User: What surface does this nanobody cover on its target, a thioesterase domain-containing protein from Gammaproteobacteria?

Target: MNDLELHQLINRVPYAQTLGIQVGGENDCFLLPTKKSNIGNPTLPALHGGAIAGFMELSAMMYVLRHSNSEKFPKVVDFAVDYVRAGKYVATHSRCKLIYLGRRMINVSISAWQEDEAAPIAMARAQFLVKE

Starting nanobody: EVQLLESGGGLVQPGGSLRLSCAASGFTDNFYALSWVRQAPGKGPEWVSGITGIFDSTYYADSVKGRFTISRDNSKNTLYLQMNSLRAEDTAVYYCARGDYSRLGDLSAIDYRGQGTLVTVSS

Co-folded model of the target and the binder:
């Protein structure tokens, strides 16, 4: 599934449009550009925690969709996020990695960073139900 | 319709190398595994190596680890088996096969097989 096809597919989800999520320059990377609706504190601008979590979950969804080459959205059965530091009002990147490919489940890790991948702002894990 | 067509077999000396190819088509998604299965004269089939359609995870039988490499091209339409350090016991008909991605190594999980390509390792 190429970048255009994946972008069109994920934008069938209204929340992806609201966030403004984009496919990154690498296969397993994604981008959350700056957008005022994603600000959590207007007095001291920082990204909304829900926007960061939503971005990471949709990143994992796109990761599975690309690698499965299927238009059928996988079901999220678990999602957990650890916030490491506050997100600044700048572009946010994510990278997905496969933790486990099982008969019934796919486990994905997600790291989100802004300026330095070695210093992430959040880390997450997602579990997807695989059709048997 | 799933189609699998092997090529690249031939006669090679012990210690030599050979690259097998399989033209593969007719898949609707990546929830499958492609495997190389071989059958030596007078013996039953033996699973050699496999690759999952999703995430391209690779697996090898102990008898070929370190000598054989499975791969595919970017389109996922061509499966390869690079065979190095060939031995007389590697002489077999090699088949390209498709099956369940979660049951690699299980010959009963194969649902499609090609016609095979003969590899002969002899002095």
């Amino acid at each position: 599934m190429n970048d255009l096809e994946l972008h069109q597919l994920i934008n069938r989800v209204p929340y992806a449009q609201t966030l403004g999520i984009q496919v990154g320059g690498e296969n397993d990377c994604f981008l959350l550009p700056t957008k005022k609706s994603n600000i959590g504190n207007p007095t001291l601008p920082a990204l909304h925690g829900g926007a960061i979590a939503g971005f990471m979950e949709l990143s994992a969804m796109m990761y599975v969709l690309r690698h499965s080459n299927s238009e059928k959205f996988p079901k999220v059965v678990d999602f957990a996020v650890d916030y490491v530091r506050a997100g600044k009002y700048v572009a946010t990147h994510s990278r997905c990695k496969l933790i486990y490919l099982g008969r019934r489940m796919i486990n994905v890790s997600i790291s989100a960073w802004q300026e330095d991948e070695a210093a992430p702002i959040a880390m997450a894990r997602a579990q997807f139900l695989v059709k048997e | 319709e799933v189609q699998l067509l092997e090529s690249g077999g031939g006669l090679v000396q012990p210690g030599g190398s050979l690259r097998l190819s399989c033209a593969a088509s007719g898949f609707t998604d990546n929830f499958y595994a492609l495997s190389w299965v071989r059958q030596a004269p007078g013996k039953g089939p033996e699973w050699v190596s496999g690759i999952t359609g999703i995430f391209d995870s690779t697996y090898y039988a102990d008898s070929v680890k370190g000598r054989f490499t499975i791969s595919r091209d970017n389109s996922k339409n061509t499966l390869y088996l690079q065979m190095n350090s060939l031995r007389a016991e590697d002489t077999a008909v090699y088949y390209c096969a498709r099956g369940d991605y979660s049951r690699l190594g299980d010959l009963s999980a194969i649902d499609y097989r090609g016609q095979g390509t003969l590899v002969t390792v002899s002095s």

Advisor: It covers the target's helical Tyr63, His67 and Ser68, the hydrophobic strand residues Leu98, Leu101 and Ile106, and loops around Gly102 and Val130. Numbering is sequential along each chain, with no antibody scheme. All structures and binding outcomes here are computed, not measured.

User: Binder Phe55 in CDR2 rests against target Tyr63, His67, Leu98, Leu101 and Ile106. Up, down, or flat: predicted binding after Phe55→Thr?

Advisor: Far down, with no reliable pose. Threonine is probably too small and polar for this largely hydrophobic patch.

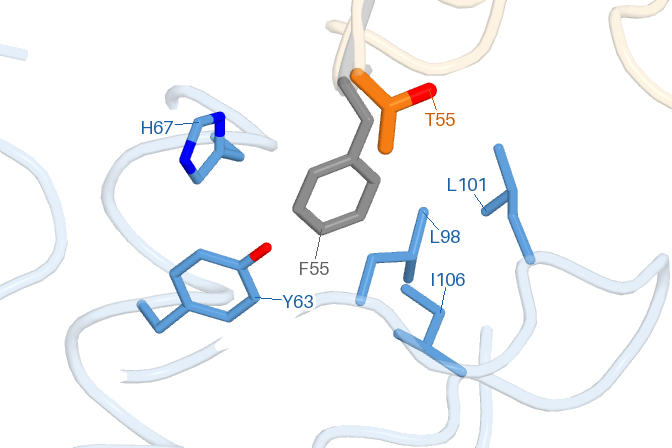
Phe55→Thr overlaid on the parent's pose, with the old side chain gray, the new one orange, and target Tyr63, His67, Leu98, Leu101 and Ile106 blue. In every panel, a dashed line is a polar contact in that particular model; the text follows the consensus of the predictions, so the two can differ.

User: Binder Thr28 grazes target Asn69, and binder Ile54 meets target His67, Ser68 and Leu101. True or false: Thr28→His + Ile54→Tyr would outperform the parent.

Advisor: False, it is predicted to do far worse, and its placement is uncertain. Tyrosine may crowd the helix, though the mutations' effects cannot be separated.

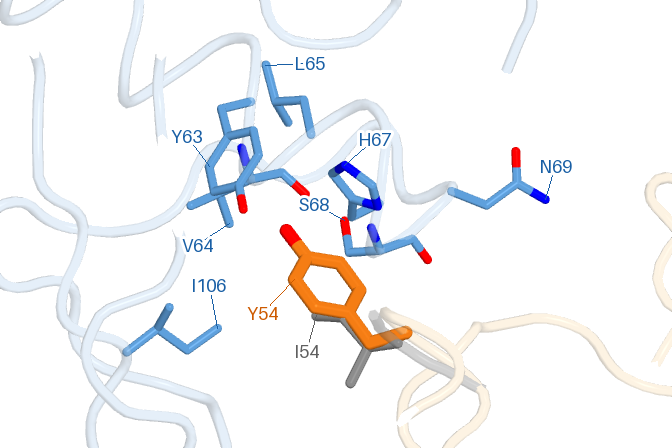
Ile54→Tyr overlaid on the parent's pose, near target Tyr63, His67, Ser68 and Asn69.

User: Binder Gly53 just brushes target His67. Is Gly53→Leu a stronger predicted binder than the parent?

Advisor: Yes, stronger, and it becomes the parent. Leucine still only brushes that histidine, while binder Tyr101 gains contact with target Lys131. Replacing a flexible glycine may steady CDR2.

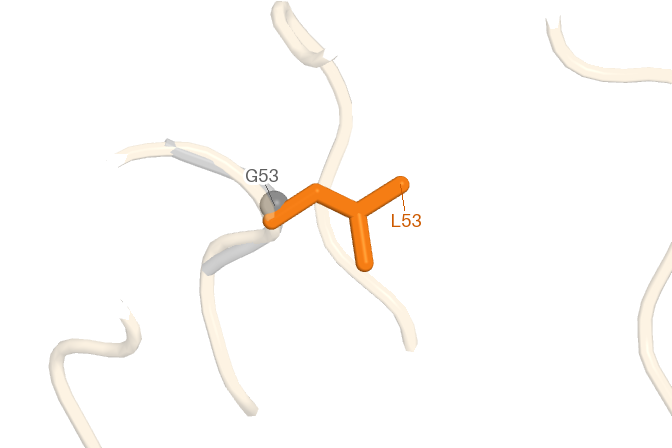
Gly53→Leu, with no target residue close enough to draw.

User: Binder Phe55 still lies between the target's helix and strands. Up, down, or flat after Phe55→Trp?

Advisor: Predicted binding is far down. Tryptophan keeps the old contacts, reaches target Val64 and hydrogen-bonds to target Tyr63 and His67, while binder Tyr101 loses target Lys131. These contacts do not readily explain so large a drop; perhaps the bigger ring strains the fit.

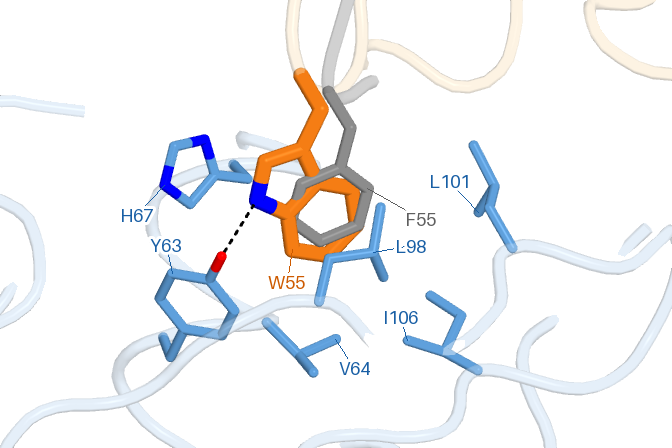
Phe55→Trp among target Tyr63, Val64, His67, Leu98, Leu101 and Ile106.

User: Binder Ser57 scarcely reaches target Leu101. True or false: Ser57→Ile would outperform the parent.

Advisor: True, it is expected to bind better, and it is carried forward with Leu53. Isoleucine settles against target Leu101, probably covering that nonpolar side chain better than serine can.

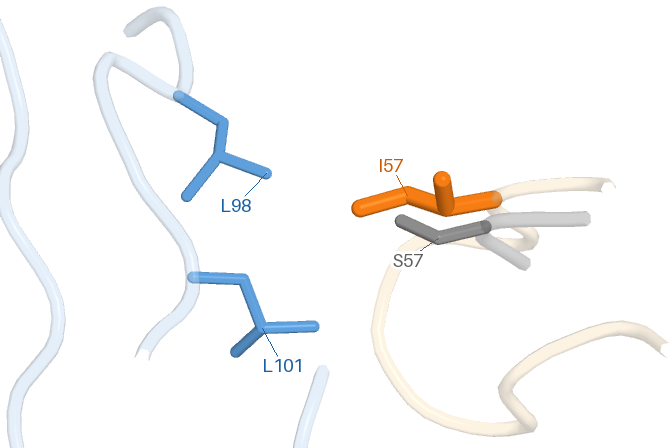
Ser57→Ile beside target Leu98 and Leu101.

User: Binder Tyr101 in CDR3 lies on target Leu101 and Gly102 and hydrogen-bonds to the backbone of target Gly102 and Arg103. Is Tyr101→Gly a stronger binder?

Advisor: No, it is predicted to be much weaker, and no dependable pose emerges. Removing the side chain presumably costs the grip on this target loop.

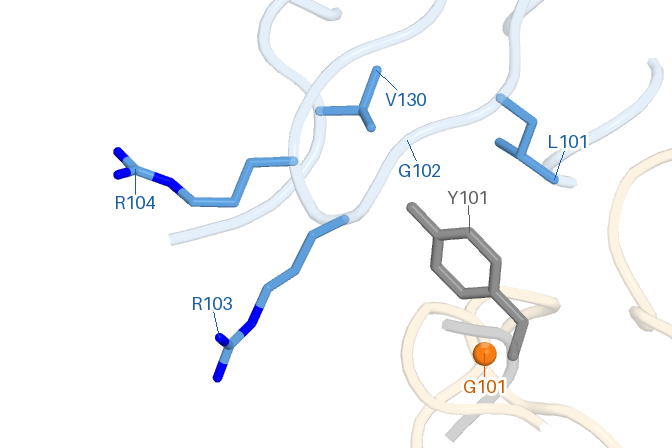
Tyr101→Gly with target Leu101, Gly102, Arg103, Arg104 and Val130.

User: Binder Ile54 and Phe55 both touch the target's helix and its Leu101. Up, down, or flat after Ile54→Phe + Phe55→Tyr?

Advisor: Modelled binding falls steeply, leaving no trustworthy pose. Extra bulk at 54, a buried hydroxyl at 55, or both could be responsible.

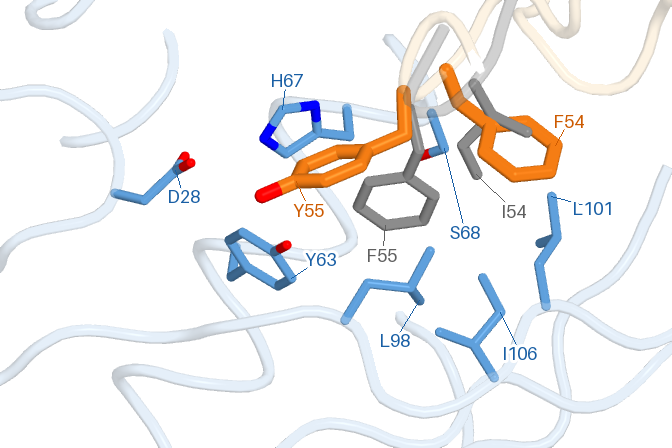
Ile54→Phe + Phe55→Tyr overlaid on the parent's pose, near target Tyr63, His67, Ser68, Leu98, Leu101 and Ile106.

User: Binder Gly99 and Leu104 in CDR3 make no lasting target contact. True or false: Gly99→Thr + Leu104→Val would outperform the parent.

Advisor: True, predicted binding improves, and both mutations join the parent. Neither new residue touches the target consistently, so direct contact does not explain the gain. Either or both might help shape CDR3.

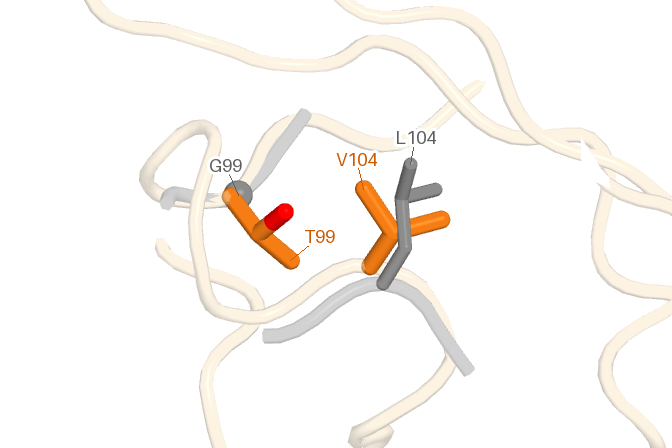
Gly99→Thr + Leu104→Val, with no target residue close enough to draw.

User: Binder Tyr101 now lies against target Leu101, Gly102, Arg103 and Lys131, keeping its hydrogen bonds. Is Tyr101→Gln a stronger binder?

Advisor: No, far weaker in the prediction. Glutamine retains contact with target Leu101 and a bond to the target's Gly102 backbone. Binder Asp29, Phe31 and Tyr32 engage target Lys131, but binder Asn30 loses its hold on target His67 and Ser68. The aromatic ring may help seat the whole nanobody.

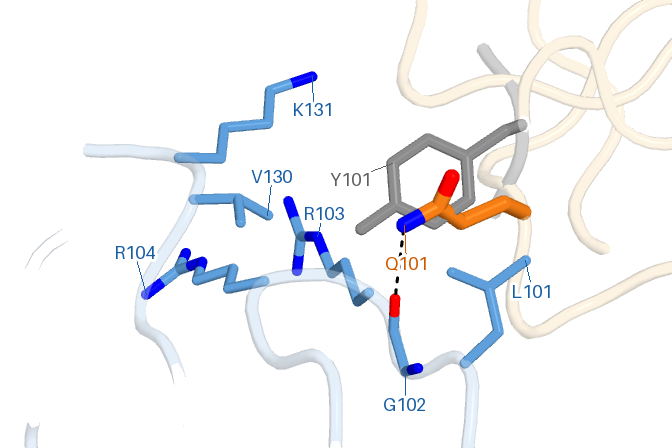
Tyr101→Gln with target Leu101, Gly102, Arg103 and Lys131.

User: Binder Phe31 in CDR1 leans on target Ser68 and Val130. Up, down, or flat after Phe31→Ile?

Advisor: Computed binding is sharply down. Isoleucine makes no persistent target contact, and binder Arg103 comes near target Arg103, bringing positive charges together. Hydrophobicity alone seems insufficient without the ring's reach.

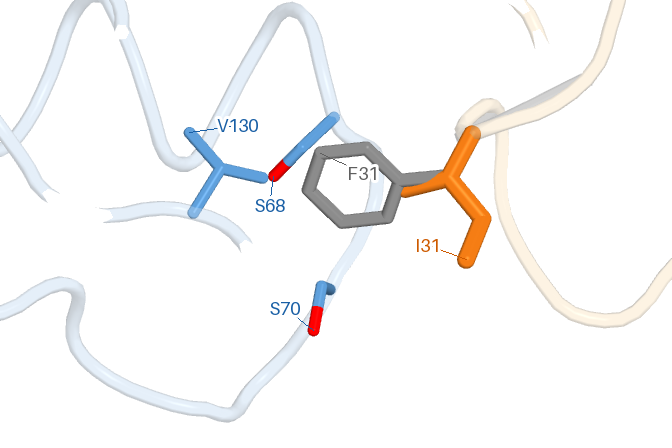
Phe31→Ile near target Ser68, Ser70 and Val130.

User: Binder Asp100 forms a salt bridge with target Lys131, and binder Ser102 touches target Arg103. True or false: Asp100→Glu + Ser102→Ala would outperform the parent.

Advisor: False, it is predicted to underperform badly. Alanine keeps the arginine contact, but glutamate only skims target Lys131, which binder Tyr101 also loses. The longer acid may misplace its charge, though losing serine's hydroxyl could matter too.

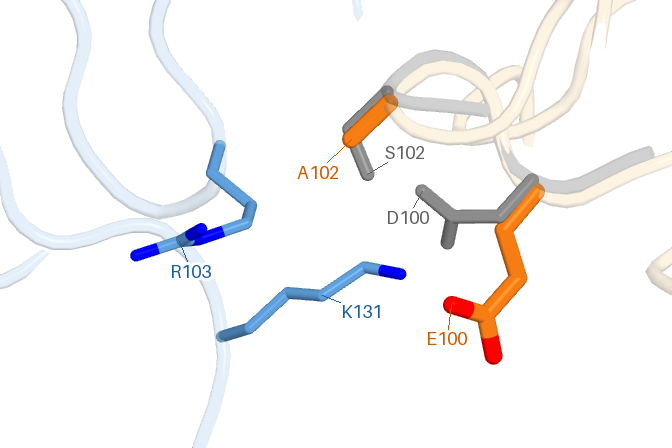
Asp100→Glu + Ser102→Ala beside target Arg103 and Lys131.

User: The parent's Tyr101 spans the target's Leu101 to Arg103 stretch and its Lys131. Is Tyr101→Ser a stronger binder?

Advisor: No, expected binding is much weaker, with no settled pose. Serine offers a hydroxyl too, but probably lacks the length and surface to replace tyrosine.

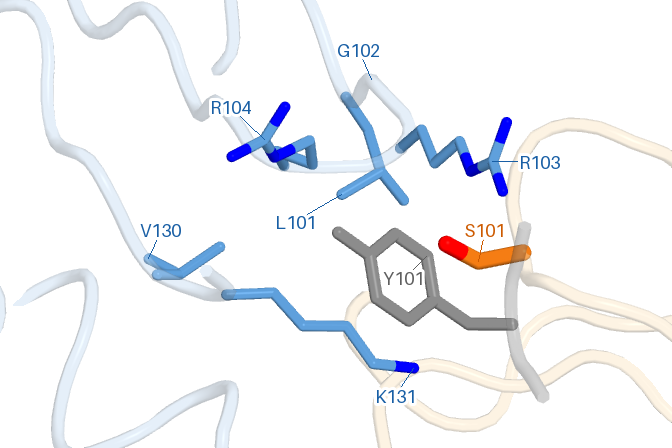
Tyr101→Ser with target Leu101, Gly102, Arg103 and Lys131.

User: Binder Asn30 hydrogen-bonds to the target backbone at His67 and Ser68 and touches target Ser68 and Asn69. Binder Ile54 meets target His67, Ser68 and Leu101. Up, down, or flat after Asn30→Leu + Ile54→Phe?

Advisor: Far down, by prediction. Leucine keeps the packing and the backbone bond to target Ser68 but loses the bond to target His67. Phenylalanine adds target Val64 and Val130, while binder Phe31 loses target Val130 and binder Phe55 loses target Leu101. The new ring may displace its neighbours, but the missing hydrogen bond could also contribute.

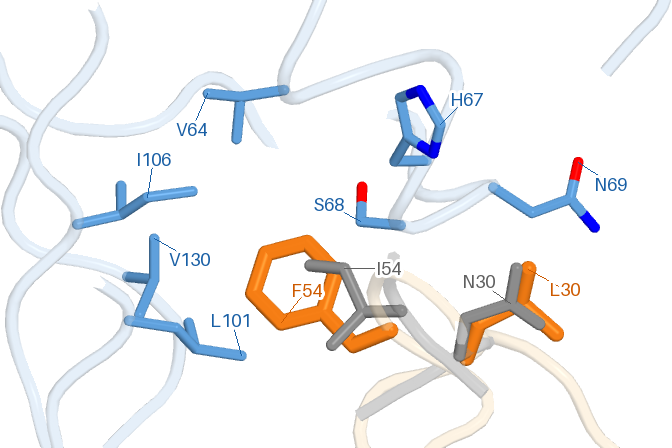
Asn30→Leu + Ile54→Phe near target Val64, His67, Ser68, Asn69, Leu101 and Val130.

User: Binder Tyr101 touches the target's positively charged Arg103 and Lys131. True or false: Tyr101→Asp would outperform the parent.

Advisor: False, its modelled binding is far poorer. The nanobody adopts a different pose, with the aspartate residue hydrogen-bonding to target His7 and Gln22. Opposite charge apparently cannot substitute for the ring's packing.

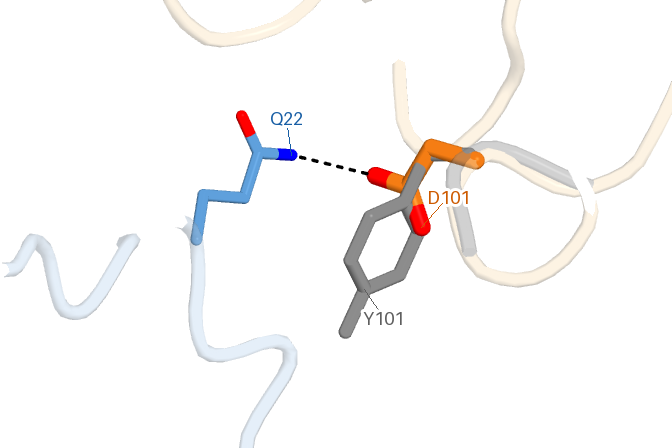
Tyr101→Asp near target Gln22, with the parent overlaid on the new pose.

User: With Thr99 and Val104 in the parent, binder Tyr101 holds the target loop at Gly102 and Arg103. Is Tyr101→Gly a stronger binder in this setting?

Advisor: No, it is again predicted to be far weaker, without a reliable pose. The altered CDR3 seems just as dependent on tyrosine.

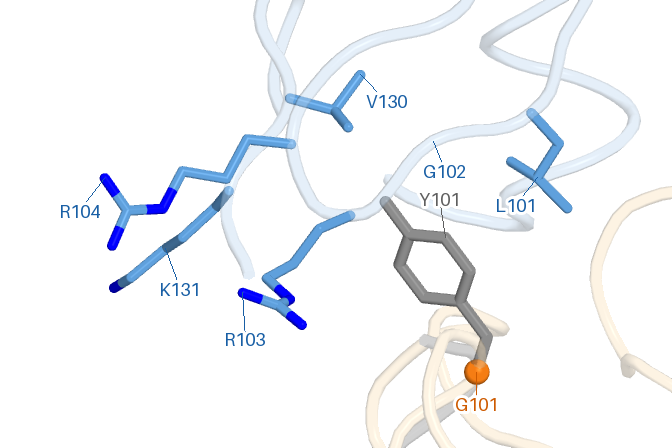
Tyr101→Gly with target Leu101, Gly102, Arg103 and Lys131.

User: Which design ranks best overall?

Advisor: The one carrying Gly53→Leu + Ser57→Ile + Gly99→Thr + Leu104→Val. It is predicted to bind far better than the start, with a confidently modelled interface.

Its sequence: EVQLLESGGGLVQPGGSLRLSCAASGFTDNFYALSWVRQAPGKGPEWVSGITLIFDITYYADSVKGRFTISRDNSKNTLYLQMNSLRAEDTAVYYCARTDYSRVGDLSAIDYRGQGTLVTVSS

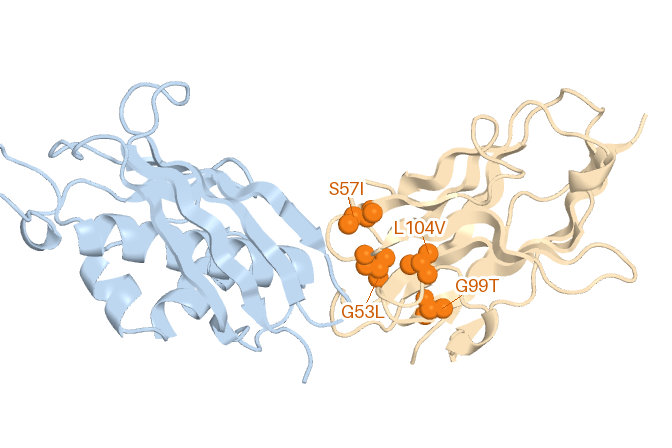
The final complex, with the target pale blue, the binder pale orange, and side chains that differ from the start as orange spheres.

User: What does this target want from a binder?

Advisor: The predictions favor closely fitted aromatics on the binder: Phe55 between the target's helix and strands, Tyr101 along the target's Gly102 loop, and Phe31 against target Ser68 and Val130. Around them they favor aliphatic Ile54 and Ile57 on target Leu101, an amide at Asn30 for the helix backbone, and a short acid at Asp100 for target Lys131. The evidence for binder positions 30, 54 and 100 comes only from paired mutations.

They also favor binder Leu53 and the Thr99 and Val104 pair, possibly for loop shape. They disfavor shrinking or enlarging Phe55, making Phe31 aliphatic, trading Tyr101 for a small or nonaromatic polar residue, and probably putting a ring at 54. Extra contacts are a poor guide here when they come at the expense of existing ones.